The target is a DUF4280 domain-containing protein from Bacillales, and the sequence used here may be just one domain of it.

Target sequence: MQAGPIIVNDGAGGEQKSYVVAGAILSCSFGTQLNRLKIPMCHGVHLKDKAQLSIADYVPGVHIMPFGNCFSRLNPAVQNGQFDTEGLQKAPCVPQILSAWVGGKSDVLVEGEPALLSSCTNSCVFSGSIRIEDDGQELGGTSLGSSGSSNQSMMEY

The starting design is a 78-residue helical minibinder: DPDLERLMNNPAFLQRAKDPELAAEAFAHFFRHQMLAKGAETRRGRRTLRRMLRRILRRYPEFRDYLRAQFGEFFDEQ

In silico complex, binder last:
């Protein structure tokens, strides 16, 4: 019996939270596409054979991958950017994430940092709200390559 | 506060600060996230957040009217 993602019962609020693993899907409120949360060197802790993450896994270009293009008017590159077919002015996303995720599980540590939860949020200097859309735990069999970014090449025989 | 200092030294924010209206908006978004991080519902959290506002207004006094309109509850000093 597969029970779905490993969740945390964080009190009477009834809000479901789950632990986040490598391959989680992120969004930015000013991004034109979703992207993945990556970890180049795992912490040595796994959930269902996927690397568990912490609130410290927020470094742009390392953990948090660009969200395609950005259409935030607070991003100076957007002012000189191309217009799409719907008239939206945009420029390539260069995430500006300055701090750890908010809302981690303070009593569950992954390499000394609170475990990352699906309810955690972050923000970009250009006013983007960064959210976890999928905790990554049930993304088995996800194809990569041309339809997604080439995040990891695992050469296995 | 280390998160505020990282914002104030961030090259993208410094470039945005050349337009004070847009920079104030960027700071307001940052501040809303800090309200979650510092716990705006707690006495200690609110004290930290008020210090943060004082610090940013020392450097960017031009943000005052915008920030007072958005976060007026933090501007009542006893």
């Amino acid at each position: 019996m597969q029970a779905g993602p490993i969740i945390v019962n964080d009190g009477a609020g009834g809000e479901q939270k789950s632990y986040v693993v490598a391959g989680a899907i992120l969004s930015c409120s000013f991004g034109t596409q979703l992207n993945r949360l990556k970890i180049p060197m795992c912490h040595g802790v796994h959930l269902k054979d996927k690397a568990q993450l912490s609130i410290a896994d927020y470094v742009p270009g390392v953990h948090i991958m660009p969200f395609g293009n950005c259409f935030s008017r607070l991003n100076p590159a957007v002012q000189n950017g191309q217009f799409d077919t719907e008239g939206l002015q945009k420029a390539p996303c260069v995430p500006q994430i300055l701090s750890a995720w908010v809302g981690g599980k303070s009593d569950v540590l992954v390499e000394g940092e609170p475990a990352l939860l699906s309810s955690c949020t972050n923000s970009c200097v250009f006013s983007g709200s960064i959210r976890i859309e999928d905790d990554g735990q049930e993304l088995g069999g996800t194809s990569l390559g041309s339809s997604g970014s080439s995040n990891q090449s695992m050469m296995e025989y | 506060d280390p998160d505020l200092e990282r914002l104030m030294n961030n090259p993208a924010f410094l470039q945005r600060a050349k337009d004070p209206e847009l920079a104030a908006e960027a700071f307001a978004h940052f501040f809303r996230h800090q309200m979650l991080a510092k716990g705006a519902e707690t006495r200690r959290g609110r004290r930290t957040l008020r210090r943060m506002l004082r610090r940013i207004l020392r450097r960017y006094p031009e943000f005052r009217d915008y920030l007072r309109a958005q976060f007026g509850e933090f501007f009542d000093e006893q």

The site spans the target's loop residues Arg73, Leu74, Gln96, Leu98, Val102, Val125 and Phe126, helical Pro76, and strand residues including Asn122, Ser123, Ser127 and Gly128. All structures and binding changes below are computed predictions, not observations. Each round mutates the template, meaning the best design so far.

Round 1 is L22Y, which in silico should sharply lower affinity. The binder's Leu22, in helix 3, rests against the target's Leu74. With tyrosine, no reliable pose emerges, so the larger ring may be hard to accommodate in this design. Leu22 stays.

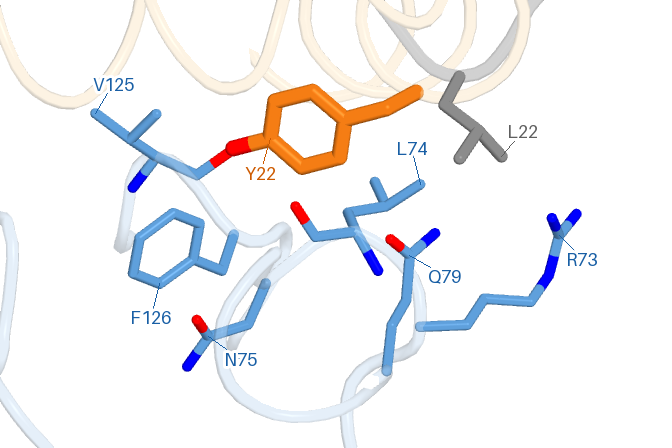
L22Y overlaid on the template's pose near target Arg73 and Leu74, with the old side chain gray, the new one orange and target residues blue. Throughout, dashed lines are the polar contacts of just the one model drawn; the text goes by what most predictions agree on, which may be fewer bonds.

Round 2 is L7E. Judged against the template, its predicted hold is far looser. Leu7 in binder helix 1 lies on the target's Leu98 and Val125, whereas the glutamate variant cannot be placed with confidence. Burying a charge against these hydrocarbon side chains is probably costly, and the mutation is dropped.

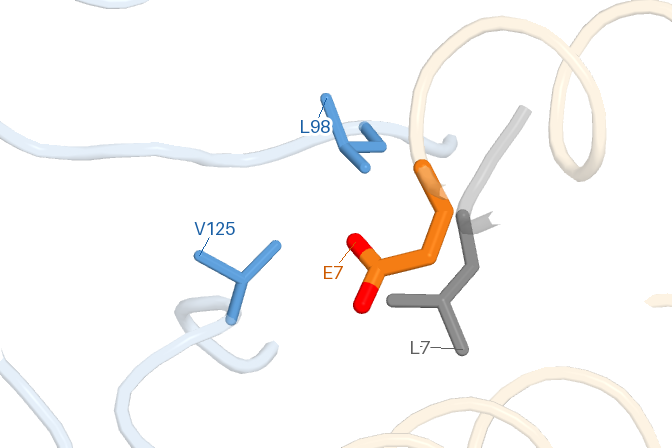
L7E beside target Leu98 and Val125.

Once Q15E is introduced in round 3, the design is predicted to bind more tightly. Glutamine and glutamate both touch the target's Pro76 from binder helix 2, so the contacts do not explain the gain, though the added negative charge may contribute. Q15E enters the template.

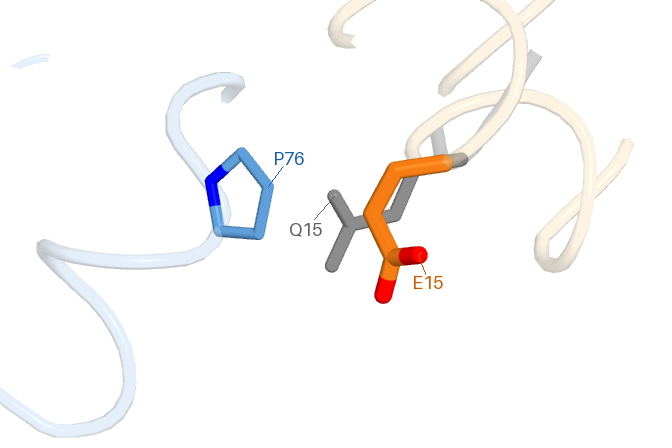
Q15E beside target Pro76.

In round 4, predicted affinity for R6Q falls steeply. The binder's Arg6, in helix 1, hydrogen-bonds to the backbone of target Leu98, while glutamine only grazes that residue. The shorter, neutral side chain probably cannot supply the same bond, and Arg6 is kept.

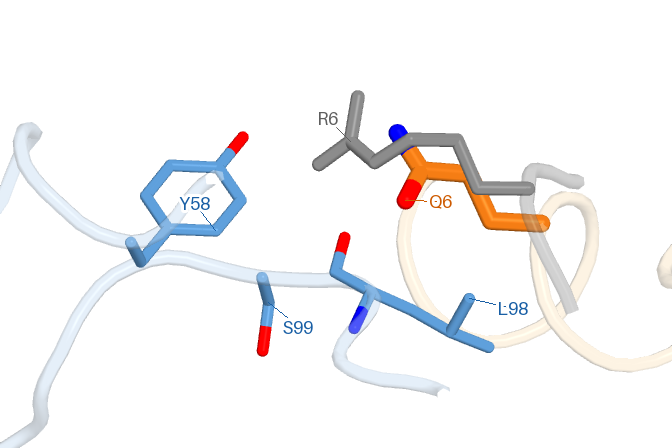
R6Q with target Tyr58, Leu98 and Ser99.

Round 5 repeats L22Y, now alongside Glu15, and in silico it should again lower affinity greatly. The leucine's contact with target Leu74 once more gives way to an uncertain pose. The template is unchanged.

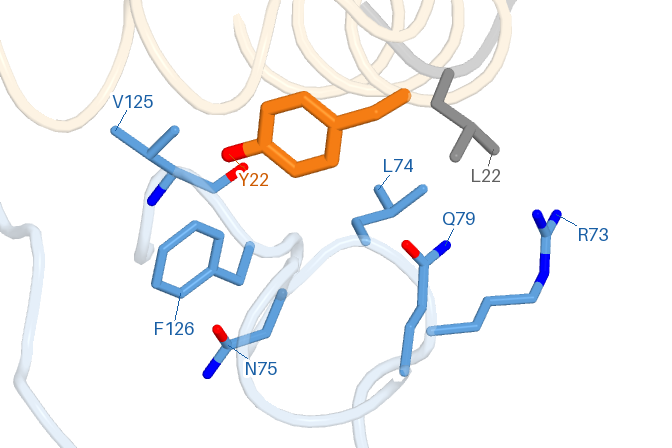
L22Y overlaid on the template's pose near target Leu74, Val125 and Phe126.

Round 6 is R16I, whose modelled hold is far firmer than the template's. Arg16 in binder helix 2 touches the target's Leu74 and Pro76 and hydrogen-bonds to the Leu74 backbone. Isoleucine gives up Leu74 and sits against Pro76 and Phe126, a nonpolar patch that plausibly prefers a compact hydrophobe to a charge.

Elsewhere, the binder's His29 and His33 gain hydrogen bonds to the backbones of target Gly128 and Thr121, respectively, and Arg6 gains packing with Leu98, while Asn10 loses a bond to Gln96. R16I is carried forward.

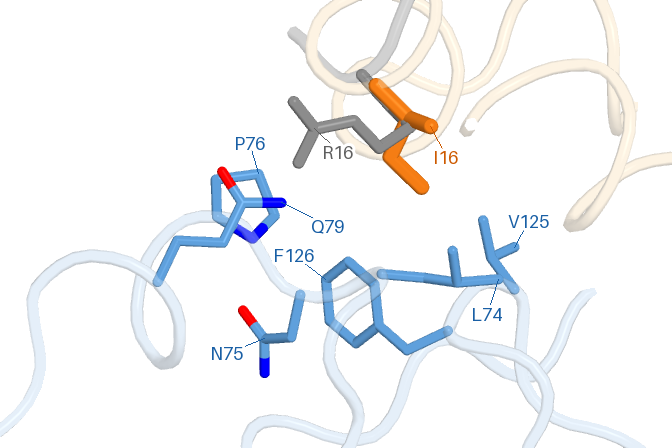
R16I among target Leu74, Pro76 and Phe126.

With P11A in round 7, the design is expected to bind about as tightly as before. Neither proline nor alanine makes lasting contact with the target from this spot in helix 2. Pro11 remains.

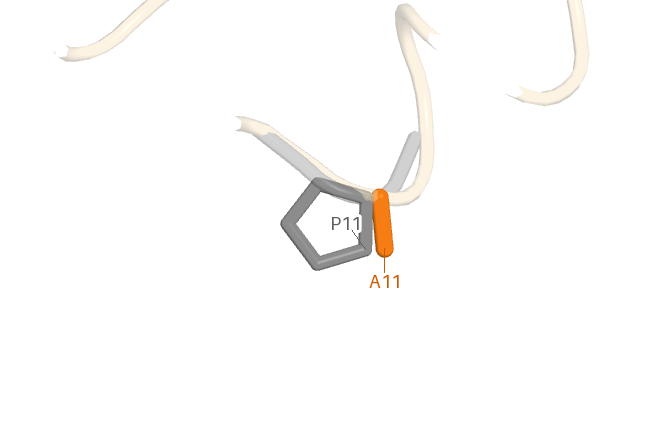
P11A, with no target residue close enough to draw.

Predicted affinity goes down for N10Q in round 8. The binder's loop residue Asn10 leans on target Leu98, and glutamine keeps that contact while adding a hydrogen bond to Gln96. Meanwhile, binder His29 picks up Ser123 and His33 loses its packing against Thr121. These shifts do not clearly explain the decline, but an extra hydrogen bond is evidently no guarantee of improvement. Asn10 stays.

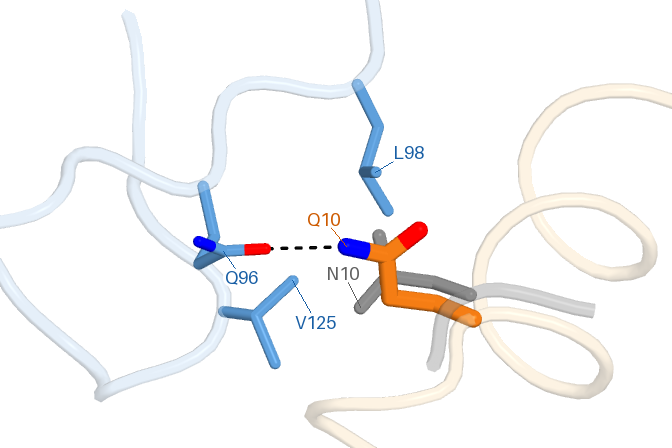
N10Q with target Gln96, Leu98 and Val125.

Round 9 is T42S, which in silico should leave affinity essentially unaltered. This binder loop position has no steady contact with the target as threonine or serine, and the mutation is set aside.

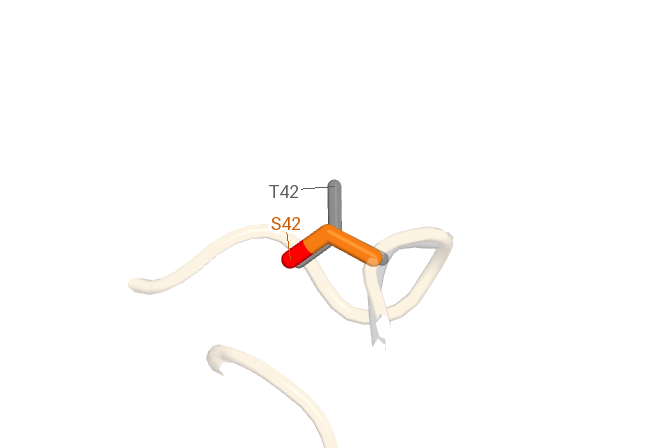
T42S, with no target residue within drawing range.

Round 10 is A12S, and its computed hold about matches the template's. Ala12 in binder helix 2 nestles against the target's Gln96 and Phe126. Serine does likewise and also hydrogen-bonds to Gln96, a gain perhaps offset by the cost of stripping water from its hydroxyl. Ala12 is retained.

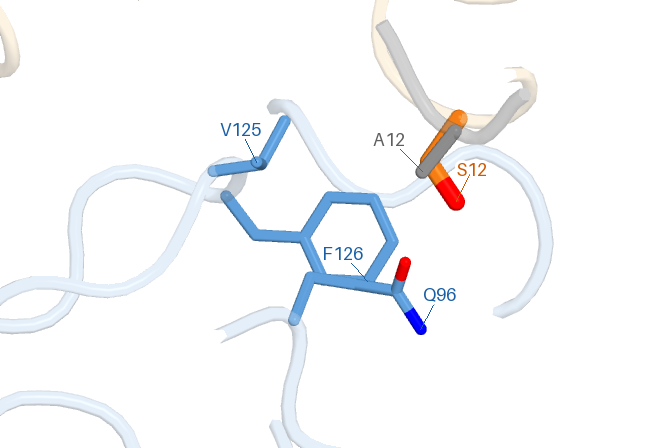
A12S with target Gln96, Val125 and Phe126.

Once D3V+D19N+L22Y+T42S is introduced in round 11, the design becomes a tighter predicted binder. In binder helix 1, Val3 settles against target Ser99, which the aspartate only brushed. Tyr22 takes over the leucine's contact with Leu74, and loop positions 19 and 42 still make no lasting target contact. Binder Asn10 regains its bond to Gln96, while Arg6 loses its packing with Leu98.

No single mutation can be credited, although T42S was neutral alone. Tyr22, so unfavorable earlier, is accommodated here, perhaps because of Ile16 or the accompanying mutations. All four join the template.

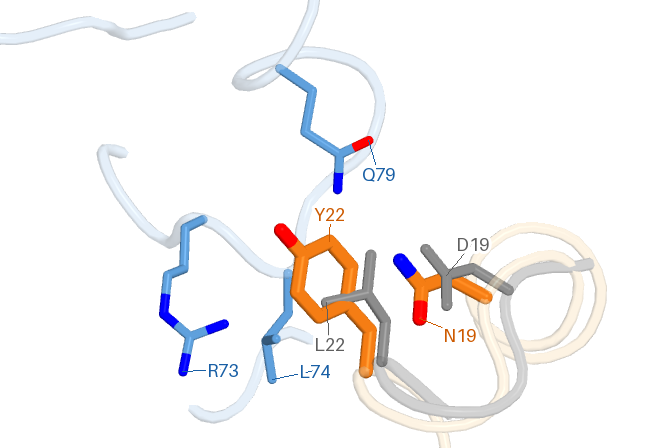
L22Y and D19N, shown with target Arg73, Leu74 and Gln79.

In round 12, predicted affinity for I16V stays about the same. Valine keeps the target's Phe126 but no longer reaches Pro76, and binder Asn10 loses its bond to Gln96. A branched hydrophobe against Phe126 may be the main need here. Ile16 stays.

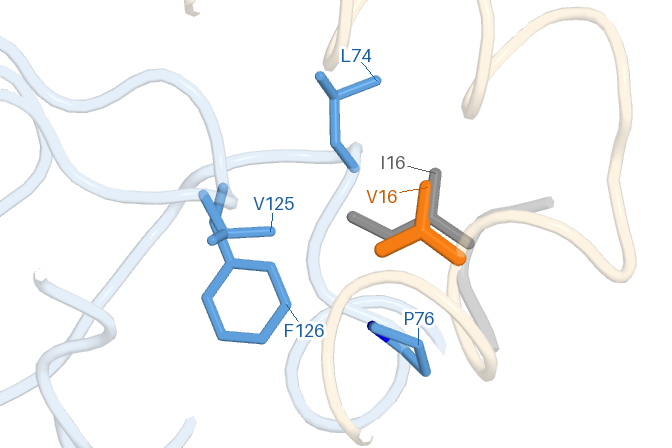
I16V with target Pro76 and Phe126.

Round 13 is F30L, which in silico should have little effect on affinity. Phe30 in binder helix 3 just skims target Leu98, and leucine just skims Ser123, suggesting a marginal role in the interface. Packing against Leu98 is gained by binder Arg6 and lost by Asn10. The template keeps Phe30.

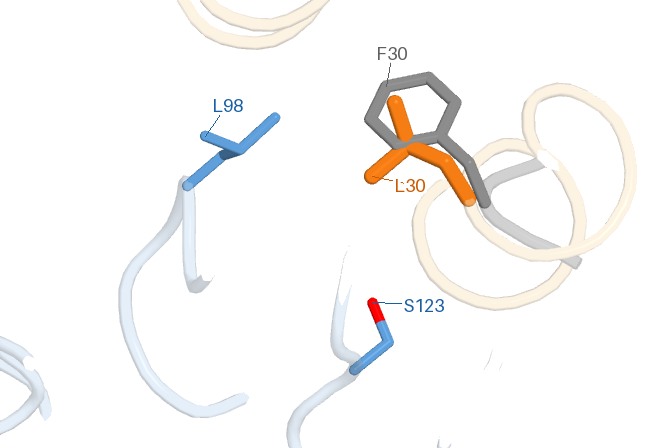
F30L with target Leu98 and Ser123.

Round 14 is E15D, with a modelled hold neither firmer nor looser than the template's. Aspartate preserves the contact with target Pro76, which fits the idea that charge matters more than length at this position. Glu15 remains.

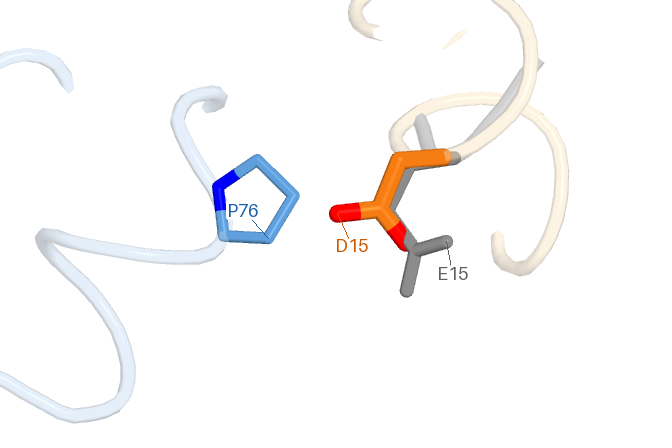
E15D beside target Pro76.

With H29Y+H33S+Q34S+A37M in round 15, the design becomes a much weaker predicted binder. All four positions lie in binder helix 3. In the template, His29 bonds to the backbone of target Ser127 and Gly128, while His33 bonds to Thr121 and touches Val102, Asn122 and Ser123. Gln34 grazes Ser99, and Ala37 meets Val102.

The variant has no dependable pose. Losing the histidines' hydrogen bonds is a plausible cause, but crowding by methionine cannot be excluded. The set is discarded.

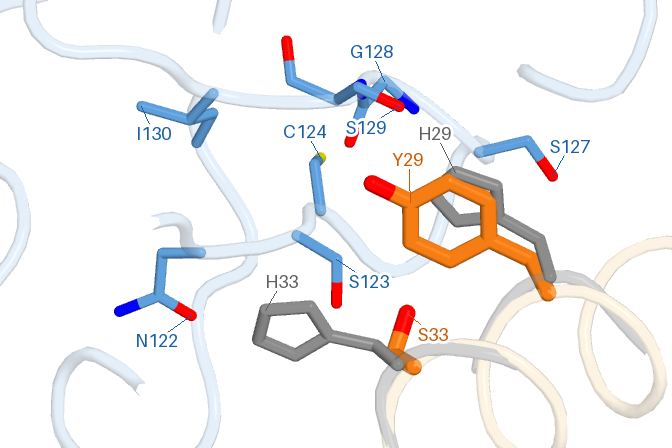
H29Y and H33S overlaid on the template's pose near target Asn122, Ser123, Ser127 and Gly128.

Predicted affinity drops sharply for R6K+E25Q+H29F+H33Y in round 16. The binder shifts to a different pose. Lys6 bonds to the backbone of target Glu133 instead of Leu98, and Gln25, lacking glutamate's salt bridge to Arg73, only skirts Lys90. Phe29 lands on the target's Thr32, Gln33 and Leu34, Tyr33 lands on Ile25 and Leu34, and binder Ala37 leaves Val102.

Changing several polar anchors together probably removes what held the original pose, though their individual shares are unknown. None of these mutations is kept.

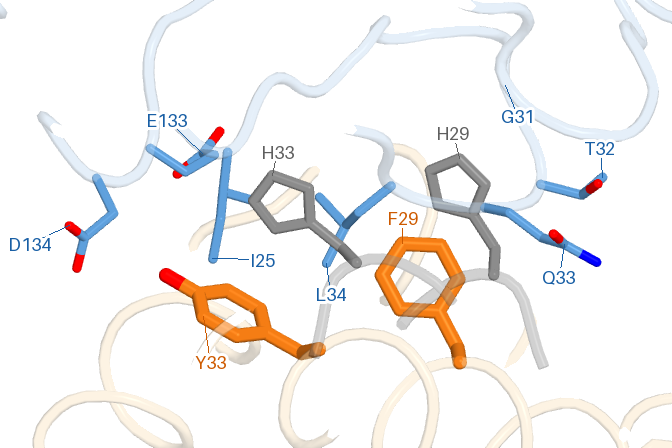
H29F and H33Y near target Ile25, Thr32, Gln33 and Leu34, with the old binder overlaid on the new pose.

Round 17 is L7F, which in silico should leave affinity about level. Phenylalanine covers the target's Leu98 and Val125 as leucine does, although binder Phe13 loses touch with Val125. Set beside L7E, this suggests that nonpolar character matters more than exact shape. Leu7 stays.

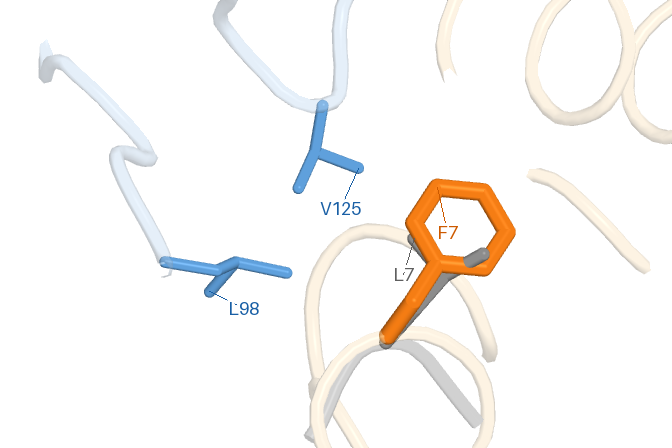
L7F against target Leu98 and Val125.

Round 18 is R6E+E15V+E25F+H33G, whose computed hold is far looser than the template's. The mutations replace the binder side chains that bond to the Leu98 backbone, touch Pro76, pair with Arg73 and bond to Thr121, respectively. No trustworthy pose results, so the damage cannot be apportioned, though glycine may also destabilize helix 3. The template stands.

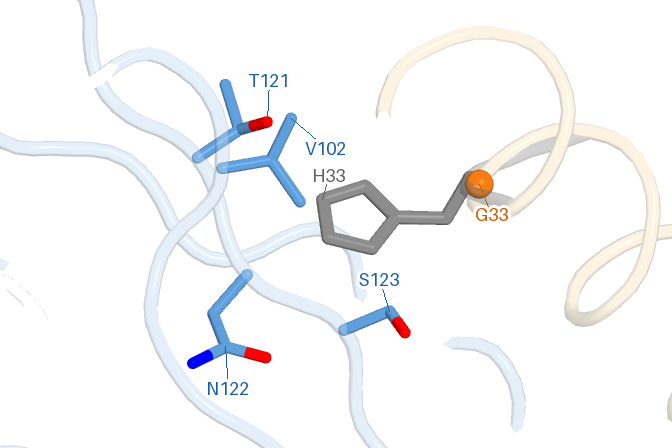
H33G overlaid on the template's pose near target Val102, Thr121, Asn122 and Ser123.

The best design overall comes from round 11 and carries D3V+Q15E+R16I+D19N+L22Y+T42S. It is predicted to bind far better than the start, with a confidently modelled interface.

Final sequence: DPVLERLMNNPAFLEIAKNPEYAAEAFAHFFRHQMLAKGAESRRGRRTLRRMLRRILRRYPEFRDYLRAQFGEFFDEQ

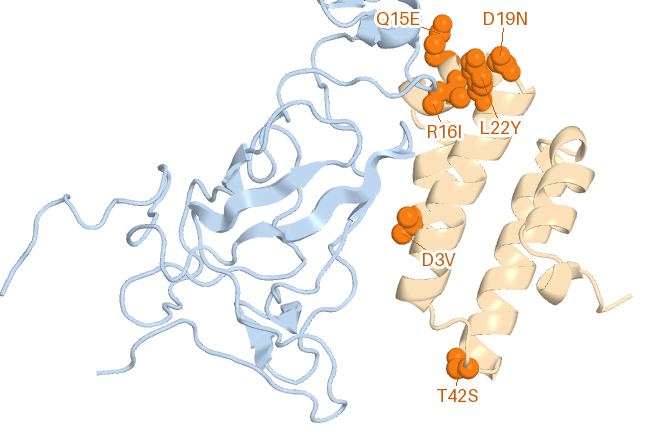
The final complex, with the target pale blue, the binder pale orange and side chains that differ from the start as orange spheres.

The predictions favor a binder that combines nonpolar packing with well-placed polar anchors. Position 7 wants leucine or phenylalanine against the target's Leu98 and Val125, and position 16 wants isoleucine or valine against Phe126. An acidic residue suits position 15 beside Pro76, alanine or serine suits position 12, and asparagine is preferred to glutamine at position 10. Val3 on Ser99 and Tyr22 on Leu74 are supported only in combination, since tyrosine fared badly as a lone mutation in early templates.

Among the anchors, the binder's Arg6, bonded to the Leu98 backbone, has the most direct support. Glu25, paired with target Arg73, and His29 and His33, bonded to the stretch from Thr121 to Gly128, also look worth keeping, although they were only changed in groups. The predictions argue against glutamate at position 7, arginine at position 16, glutamine at position 6 and replacing several anchors at once.